User: What surface does this minibinder cover on its target, an S100-A9-like protein from Sauria?

Target: MKTLMEQGLECVVNIFHQYCFGKHPDDYLQPEEFKKMLKEQAQPFLRDTTPDGVSQDAYIDQLFKKADRDHNGKLKFTEVIVVVAGALIDAHNRSHGHEHGHGHGHSHDDGHGHGHSH

Starting binder: QLSPAIRSRIINVIEWQFRLLDAYVARNPGSELSRRIAREVRRHRRLLDRKRDDDEALLAIFDSLNPLVIEAQQAQ

Predicted complex (target, then binder):
Amino acid sequence: MKTLMEQGLECVVNIFHQYCFGKHPDDYLQPEEFKKMLKEQAQPFLRDTTPDGVSQDAYIDQLFKKADRDHNGKLKFTEVIVVVAGALIDAHNRSHGHEHGHGHGHSHDDGHGHGHSH
Amino acid sequence: QLSPAIRSRIINVIEWQFRLLDAYVARNPGSELSRRIAREVRRHRRLLDRKRDDDEALLAIFDSLNPLVIEAQQAQ
């Protein structure tokens, strides 16, 4: 039987494949399929990471463009895995009860990170 | 018309759907949804066995099972 970790990996792979099954099933996500996948499967990630003043749709379009390294207007699995890694990091942060800011209230740029956070 | 690799991936997703639905039925014996799911899984397993080389049939099986998976997830 598969381990729990292998079951999780299988789930991610199979979710990717099922969203590739459009009118022309292949091994790529079209922009519409990618958007549908994130909205249906990763809403907590979208809620946590969409910048203020940006719609989820616009944010997803930004994620797509950044992931599309071949600039061919579709995403293969290895390009999608970058986005999945971001969602996994977000899930890990959420599991810790990580609070955004300690009430310092100084900056809109959380990715600023002053490097002594270890 | 699908490549053998793509056909194999569709079949793998269908088999995974079967496993998810079997797990739901096992956890929820006797419910109305479980009985409907068990019937549909049996029917589509037999259809898959007959139609493994029929691309349209494979996609139809996937399309039939996908709403059941969603329904089972929502009932949890």

Advisor: It covers a helical stretch from target E10 to Y19 and the adjoining loop bearing F21, P25, D26 and D27, mainly using its own first and third helices. Every structure here, like every gain or loss in binding, is a computational estimate rather than a measurement. Each variant is compared with the parent sequence, the best design up to that point.

User: Binder I6 rests on target P25 and D26, R9 meets target H17 and pairs with D27, and L59 touches target P25. Is predicted binding worse or better with I6→S, R9→M and L59→K?

Advisor: Worse. M9 keeps target H17 but loses the salt bridge, while S6 only grazes target P25, and K59 target F21 and G22. A looser hold on the loop probably outweighs new contacts elsewhere.

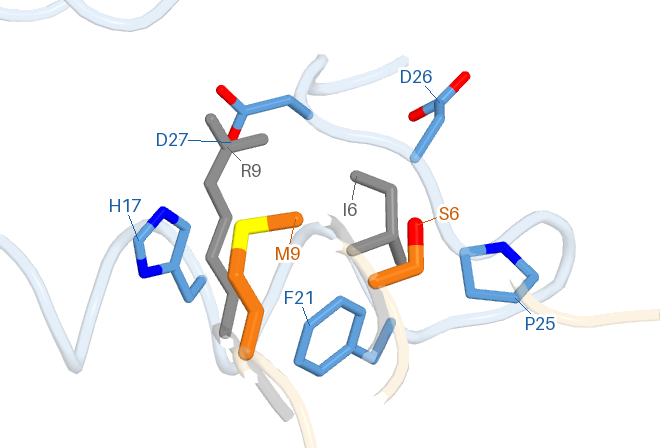
R9→M and I6→S near target H17, P25 and D27, with old side chains gray, new ones orange and target residues blue. Throughout, dashed lines are the polar contacts of just the one model drawn; the text follows the consensus of the predictions, so the two can differ.

User: Binder R19 pairs with target E10, though near the like-charged target K2. Does R19→N, with I6→L at the loop contact, improve predicted affinity?

Advisor: No, it drops. N19 has no lasting contact, L6 keeps only target D26, and binder L2 leaves target P25. Binder N66 gains a hydrogen bond to target Q18, apparently too little compensation.

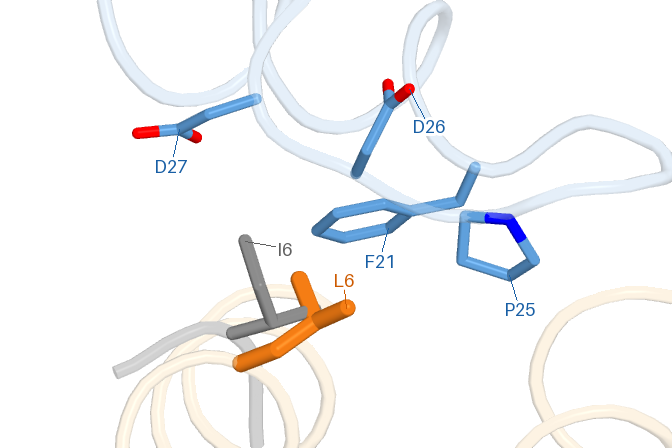
I6→L beside target P25 and D26.

User: Binder V13 lies against target N14 and F21, between the salt bridges from R9 and R19. With R9→L, V13→A and R19→Q, is modelled binding stronger or weaker?

Advisor: Much weaker, and the binder cannot be placed reliably. Removing both charges while shrinking a central side chain may leave too little to anchor it.

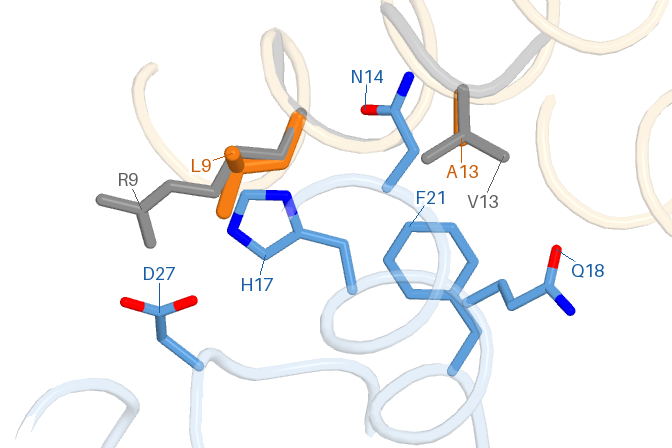
R9→L and V13→A overlaid on the parent's pose, near target N14, F21 and D27.

User: Binder L2 touches target P25. In what direction, if any, would L2→F move predicted binding, alongside V13→A and R19→K at the contacts with target F21 and E10?

Advisor: Sharply downward, with no trustworthy arrangement. Lysine keeps the charge, so lost valine packing or the bulkier phenylalanine may matter, but nothing separates the substitutions.

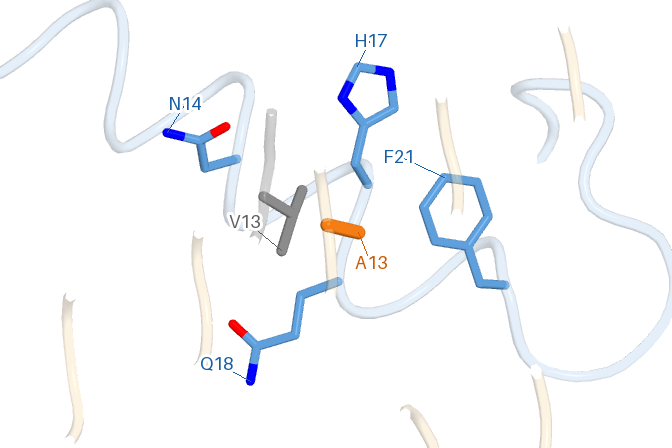
V13→A near target N14 and F21.

User: Binder N66 just brushes target Q18. Does N66→S, with L2→M and R9→F at the contacts with target P25 and D27, leave computed binding unchanged?

Advisor: No, it falls steeply, and the complex is uncertain. Phenylalanine cannot form a salt bridge with target D27, which plausibly contributes.

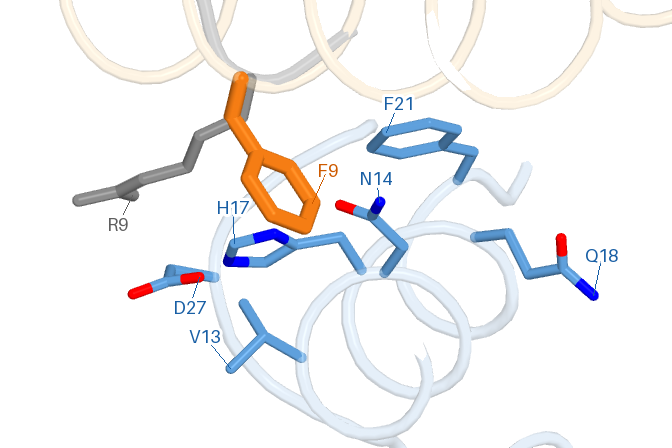
R9→F overlaid on the parent's pose, near target H17 and D27.

User: How do L2→S and R19→N, replacing the partners of target P25 and E10, change expected affinity?

Advisor: They probably lower it greatly, and no dependable pose emerges. Weakening both ends of the contact strip could explain this.

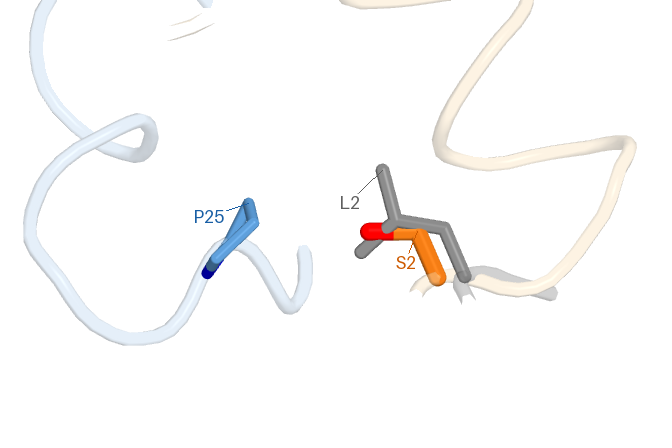
L2→S beside target P25.

User: Binder I10 sits on target F21, W16 on target C11 and N14, and L2 on target P25. Is predicted binding worse or better with L2→P, I10→T and W16→M?

Advisor: Far worse, with the placement unresolved. Threonine adds polarity and methionine lacks tryptophan's broad ring, so packing likely suffers.

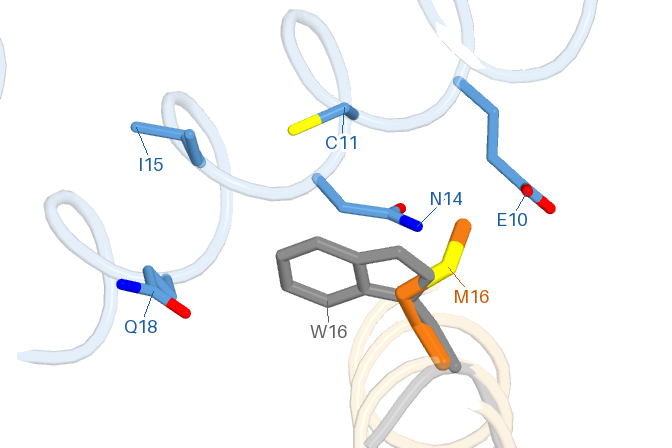
W16→M overlaid on the parent's pose, near target C11 and N14.

User: Binder N28 and Q74 have no regular target partner, while I10 touches target F21. Do I10→M, N28→H and Q74→K improve predicted affinity?

Advisor: Yes, greatly, and this becomes the parent sequence. M10 reaches both target F21 and P25, while target Q18 gains packing from binder V13 and hydrogen bonds from binder Q17 and N66. H28 and K74 make no lasting contact. Methionine's longer, flexible nonpolar chain may fit the loop better, though its effect is not isolated.

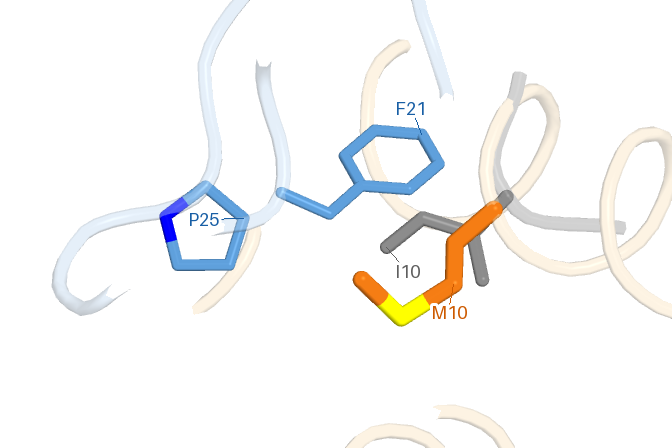
I10→M beside target F21 and P25.

User: Binder F62 lies against target Q18 and F21, and W16 against target C11 and N14. With W16→Q and F62→W, is modelled binding stronger or weaker?

Advisor: Much weaker, without a credible docking position. Glutamine gives up a wide packing face, and tryptophan may crowd position 62.

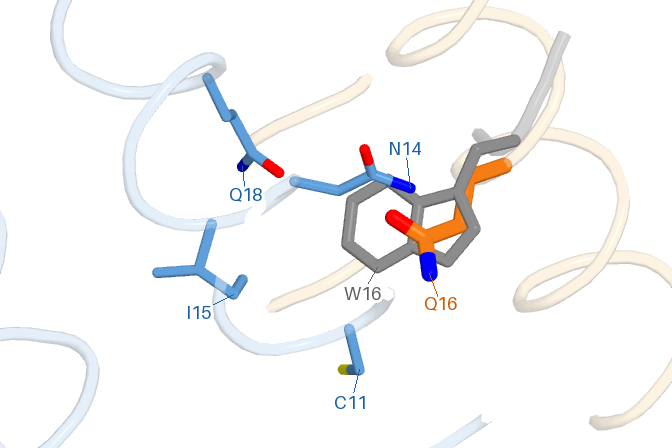
W16→Q near target C11 and N14.

User: Binder M10 spans target F21 and P25, while L47, in the second helix, has no steady partner. Which way would M10→R and L47→I move predicted binding?

Advisor: Far downward. R10 still meets target F21 and hydrogen-bonds to its backbone, but neither it nor binder L59 packs against target P25. I47 stays unengaged. A charge seems poorly suited to this nonpolar patch.

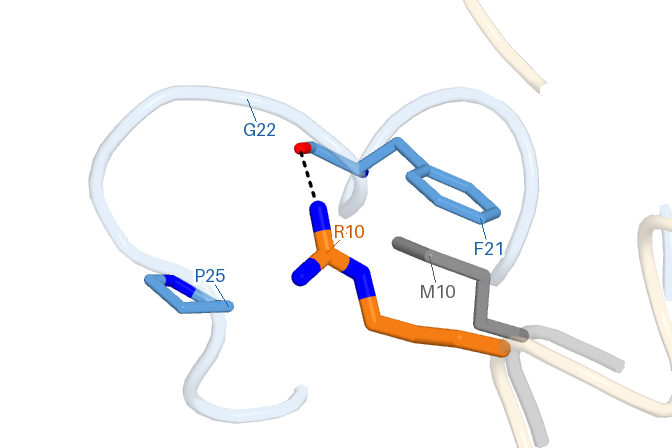
M10→R near target F21, G22 and P25.

User: Binder Q73 hydrogen-bonds to target Q41 and the E40 backbone, and W16 covers target C11 and N14. Do W16→A and Q73→S leave computed binding unchanged?

Advisor: No, it goes down heavily, and the pose is unclear. Both replacements are probably too short to reach the old partners.

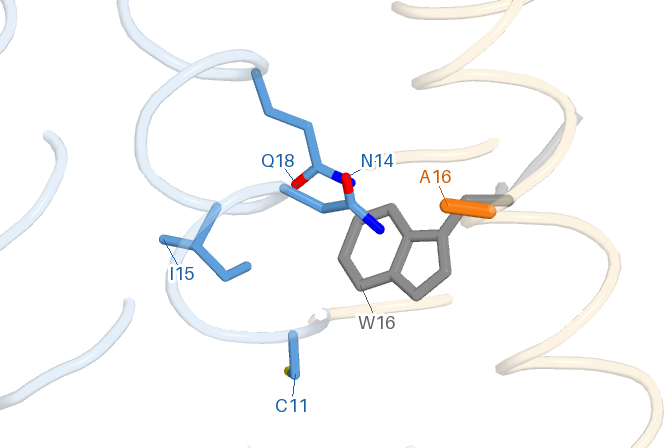
W16→A near target C11 and N14.

User: Binder I6 and M10 share target P25. How do I6→F and M10→E change expected affinity?

Advisor: They probably lower it severely, with no reliable complex to inspect. Glutamate would put a charge against nonpolar rings, and phenylalanine may be too bulky.

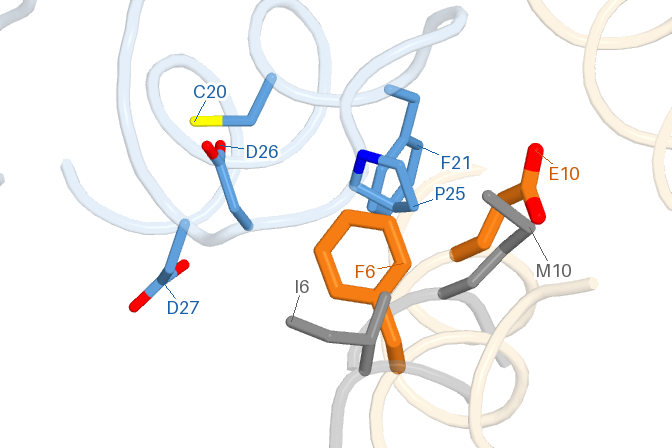
I6→F and M10→E near target F21, P25 and D26.

User: At those same loop contacts and the salt bridge to target E10, is predicted binding worse or better with I6→V, M10→Q and R19→M?

Advisor: Far worse, and the binder's position is in doubt. Reduced nonpolar packing and a missing charge pair may both contribute.

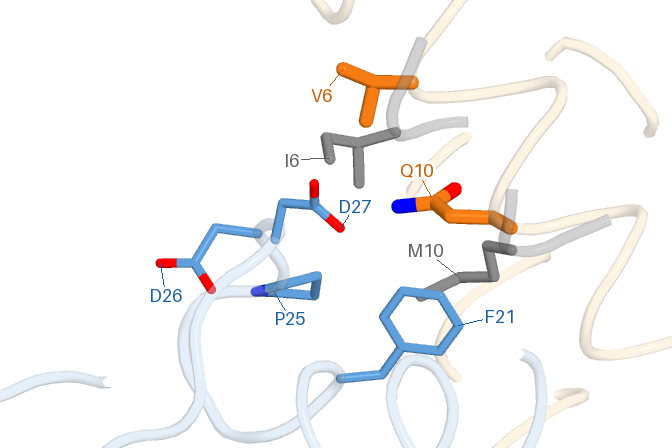
I6→V and M10→Q overlaid on the parent's pose, near target F21, P25 and D26.

User: Binder R43, in the second helix, and V69, in the third, make no consistent target contact. Do R43→E and V69→A improve predicted affinity?

Advisor: Yes, and both join the parent sequence. Neither new residue engages the target. Binder I70 gains packing against target Y19 and binder Q73 a hydrogen bond to target Q18, while binder L59 and N66 lose their hold on target P25 and Q18, respectively. The third helix may settle differently, but the contacts give no clear explanation.

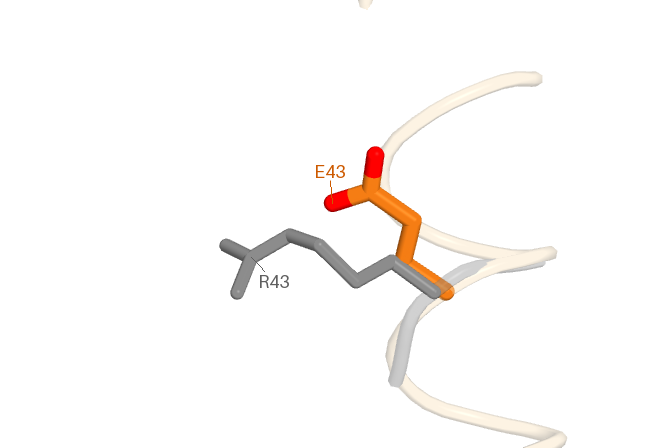
R43→E, with no target residue close enough to draw.

User: Binder F62 meets target Q18 and F21, I70 meets target Y19 and E40, and Q73 hydrogen-bonds to target Q18 and Q41. With F62→S, I70→M and Q73→N, is modelled binding stronger or weaker?

Advisor: Much weaker. S62 hardly reaches target F21, M70 keeps only target E40, and N73 loses the hydrogen bonds. The third helix seems to lose much of its grip, despite some packing gained elsewhere.

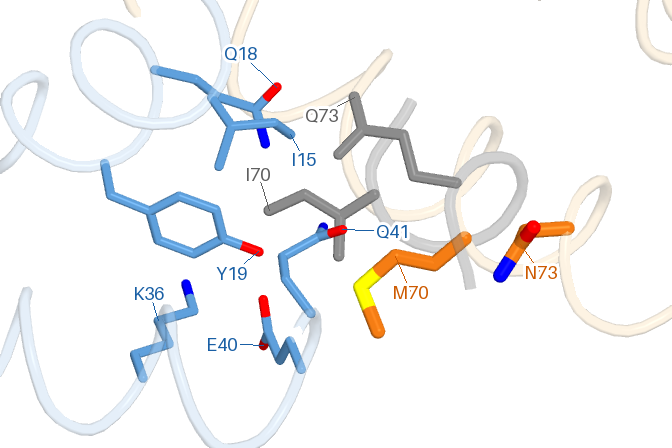
I70→M and Q73→N near target Q18, Y19, E40 and Q41.

User: Binder L59 now only skims target P25, while F62 covers target Q18 and F21. Which way would L59→F and F62→I move predicted binding?

Advisor: Steeply downward. F59 packs against target P25, but binder L2 loses that contact, and I62 retains only target F21. A ring at 59 apparently cannot make up for the one removed at 62.

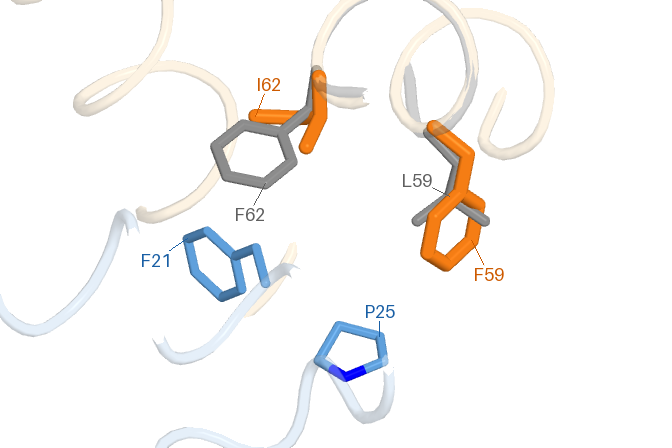
F62→I and L59→F near target F21 and P25, with the parent overlaid on the variant's pose.

User: Binder K74 now leans on target E40, R9 holds target H17 and D27, and W16 covers target C11 and N14. Do R9→G, W16→V and K74→L leave computed binding unchanged?

Advisor: No, it drops greatly, leaving no convincing pose. A salt bridge and a large ring are gone, and glycine may also destabilize the first helix.

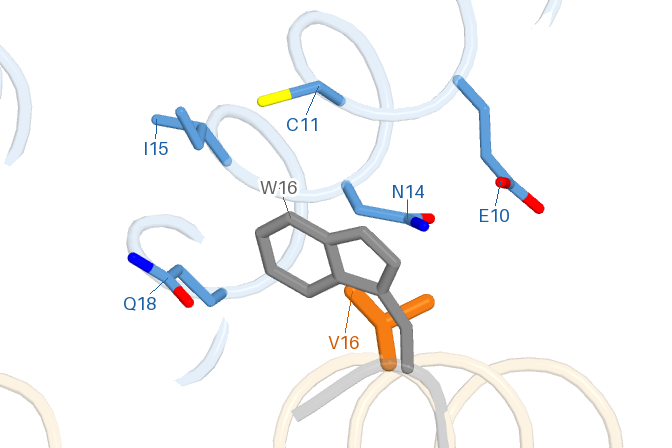
W16→V overlaid on the parent's pose, near target C11 and N14.

User: Binder I6 touches target P25 and D26, and Q73 bonds to target Q18 and Q41. How do I6→Q and Q73→R change expected affinity?

Advisor: They probably lower it a great deal, and the geometry is uncertain. Glutamine may pack poorly against proline, and arginine cannot accept hydrogen bonds as the old amide can.

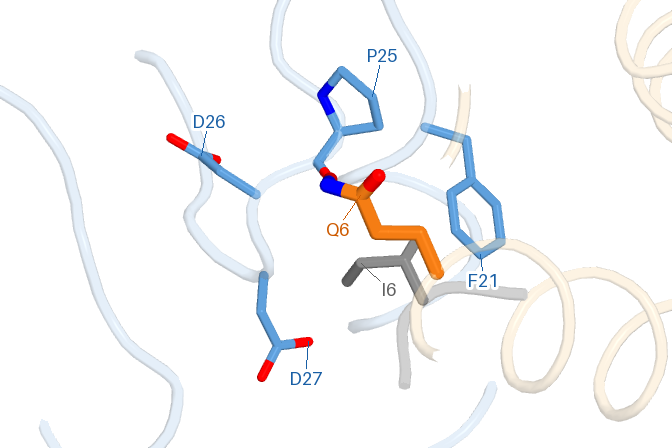
I6→Q beside target P25 and D26.

User: Replacing the partners of target H17 and D27, and of C11 and N14, is predicted binding worse or better with R9→Y and W16→N?

Advisor: Far worse, with no well-defined complex. The likely costs are the positive charge facing target D27 and tryptophan's packing surface.

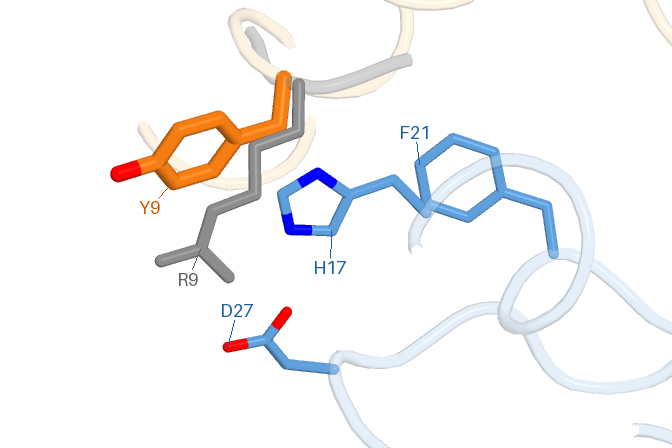
R9→Y overlaid on the parent's pose, near target H17, F21 and D27.

User: Which design comes out best overall?

Advisor: The one carrying I10→M, N28→H, R43→E, V69→A and Q74→K. It is predicted to bind far better than the start, with a confidently modelled interface.

Final binder: QLSPAIRSRMINVIEWQFRLLDAYVARHPGSELSRRIAREVREHRRLLDRKRDDDEALLAIFDSLNPLAIEAQKAQ

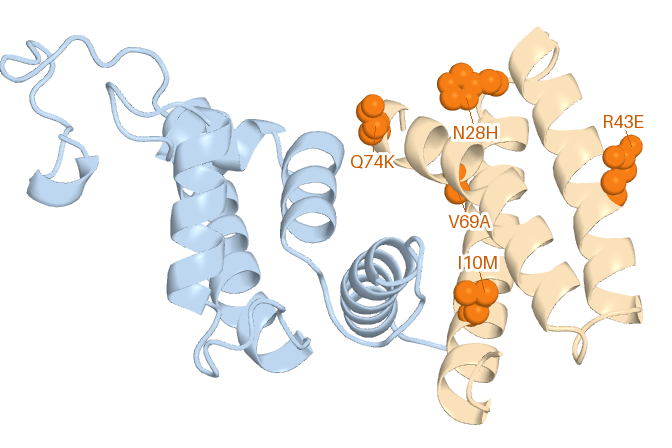
The final complex, with the target pale blue, the binder pale orange and side chains that differ from the start as orange spheres.

User: What does this target want from a binder?

Advisor: The predictions favor nonpolar side chains around target F21 and P25, supplied by binder L2, I6, M10, V13 and the aromatic F62, with binder W16 spread over target C11 and N14. They favor arginines at binder 9 and 19 to pair with target D27 and E10, and glutamines at 17 and 73 to hydrogen-bond with target Q18, the latter also reaching Q41. Binder I70 extends the packing to target Y19 and E40, joined at E40 by binder K74.

Because the substitutions come in groups, each single preference is an inference. The predictions disfavor variants that put polar or charged residues at binder 6 or 10, remove either arginine, shrink V13 or W16, or replace F62 or Q73.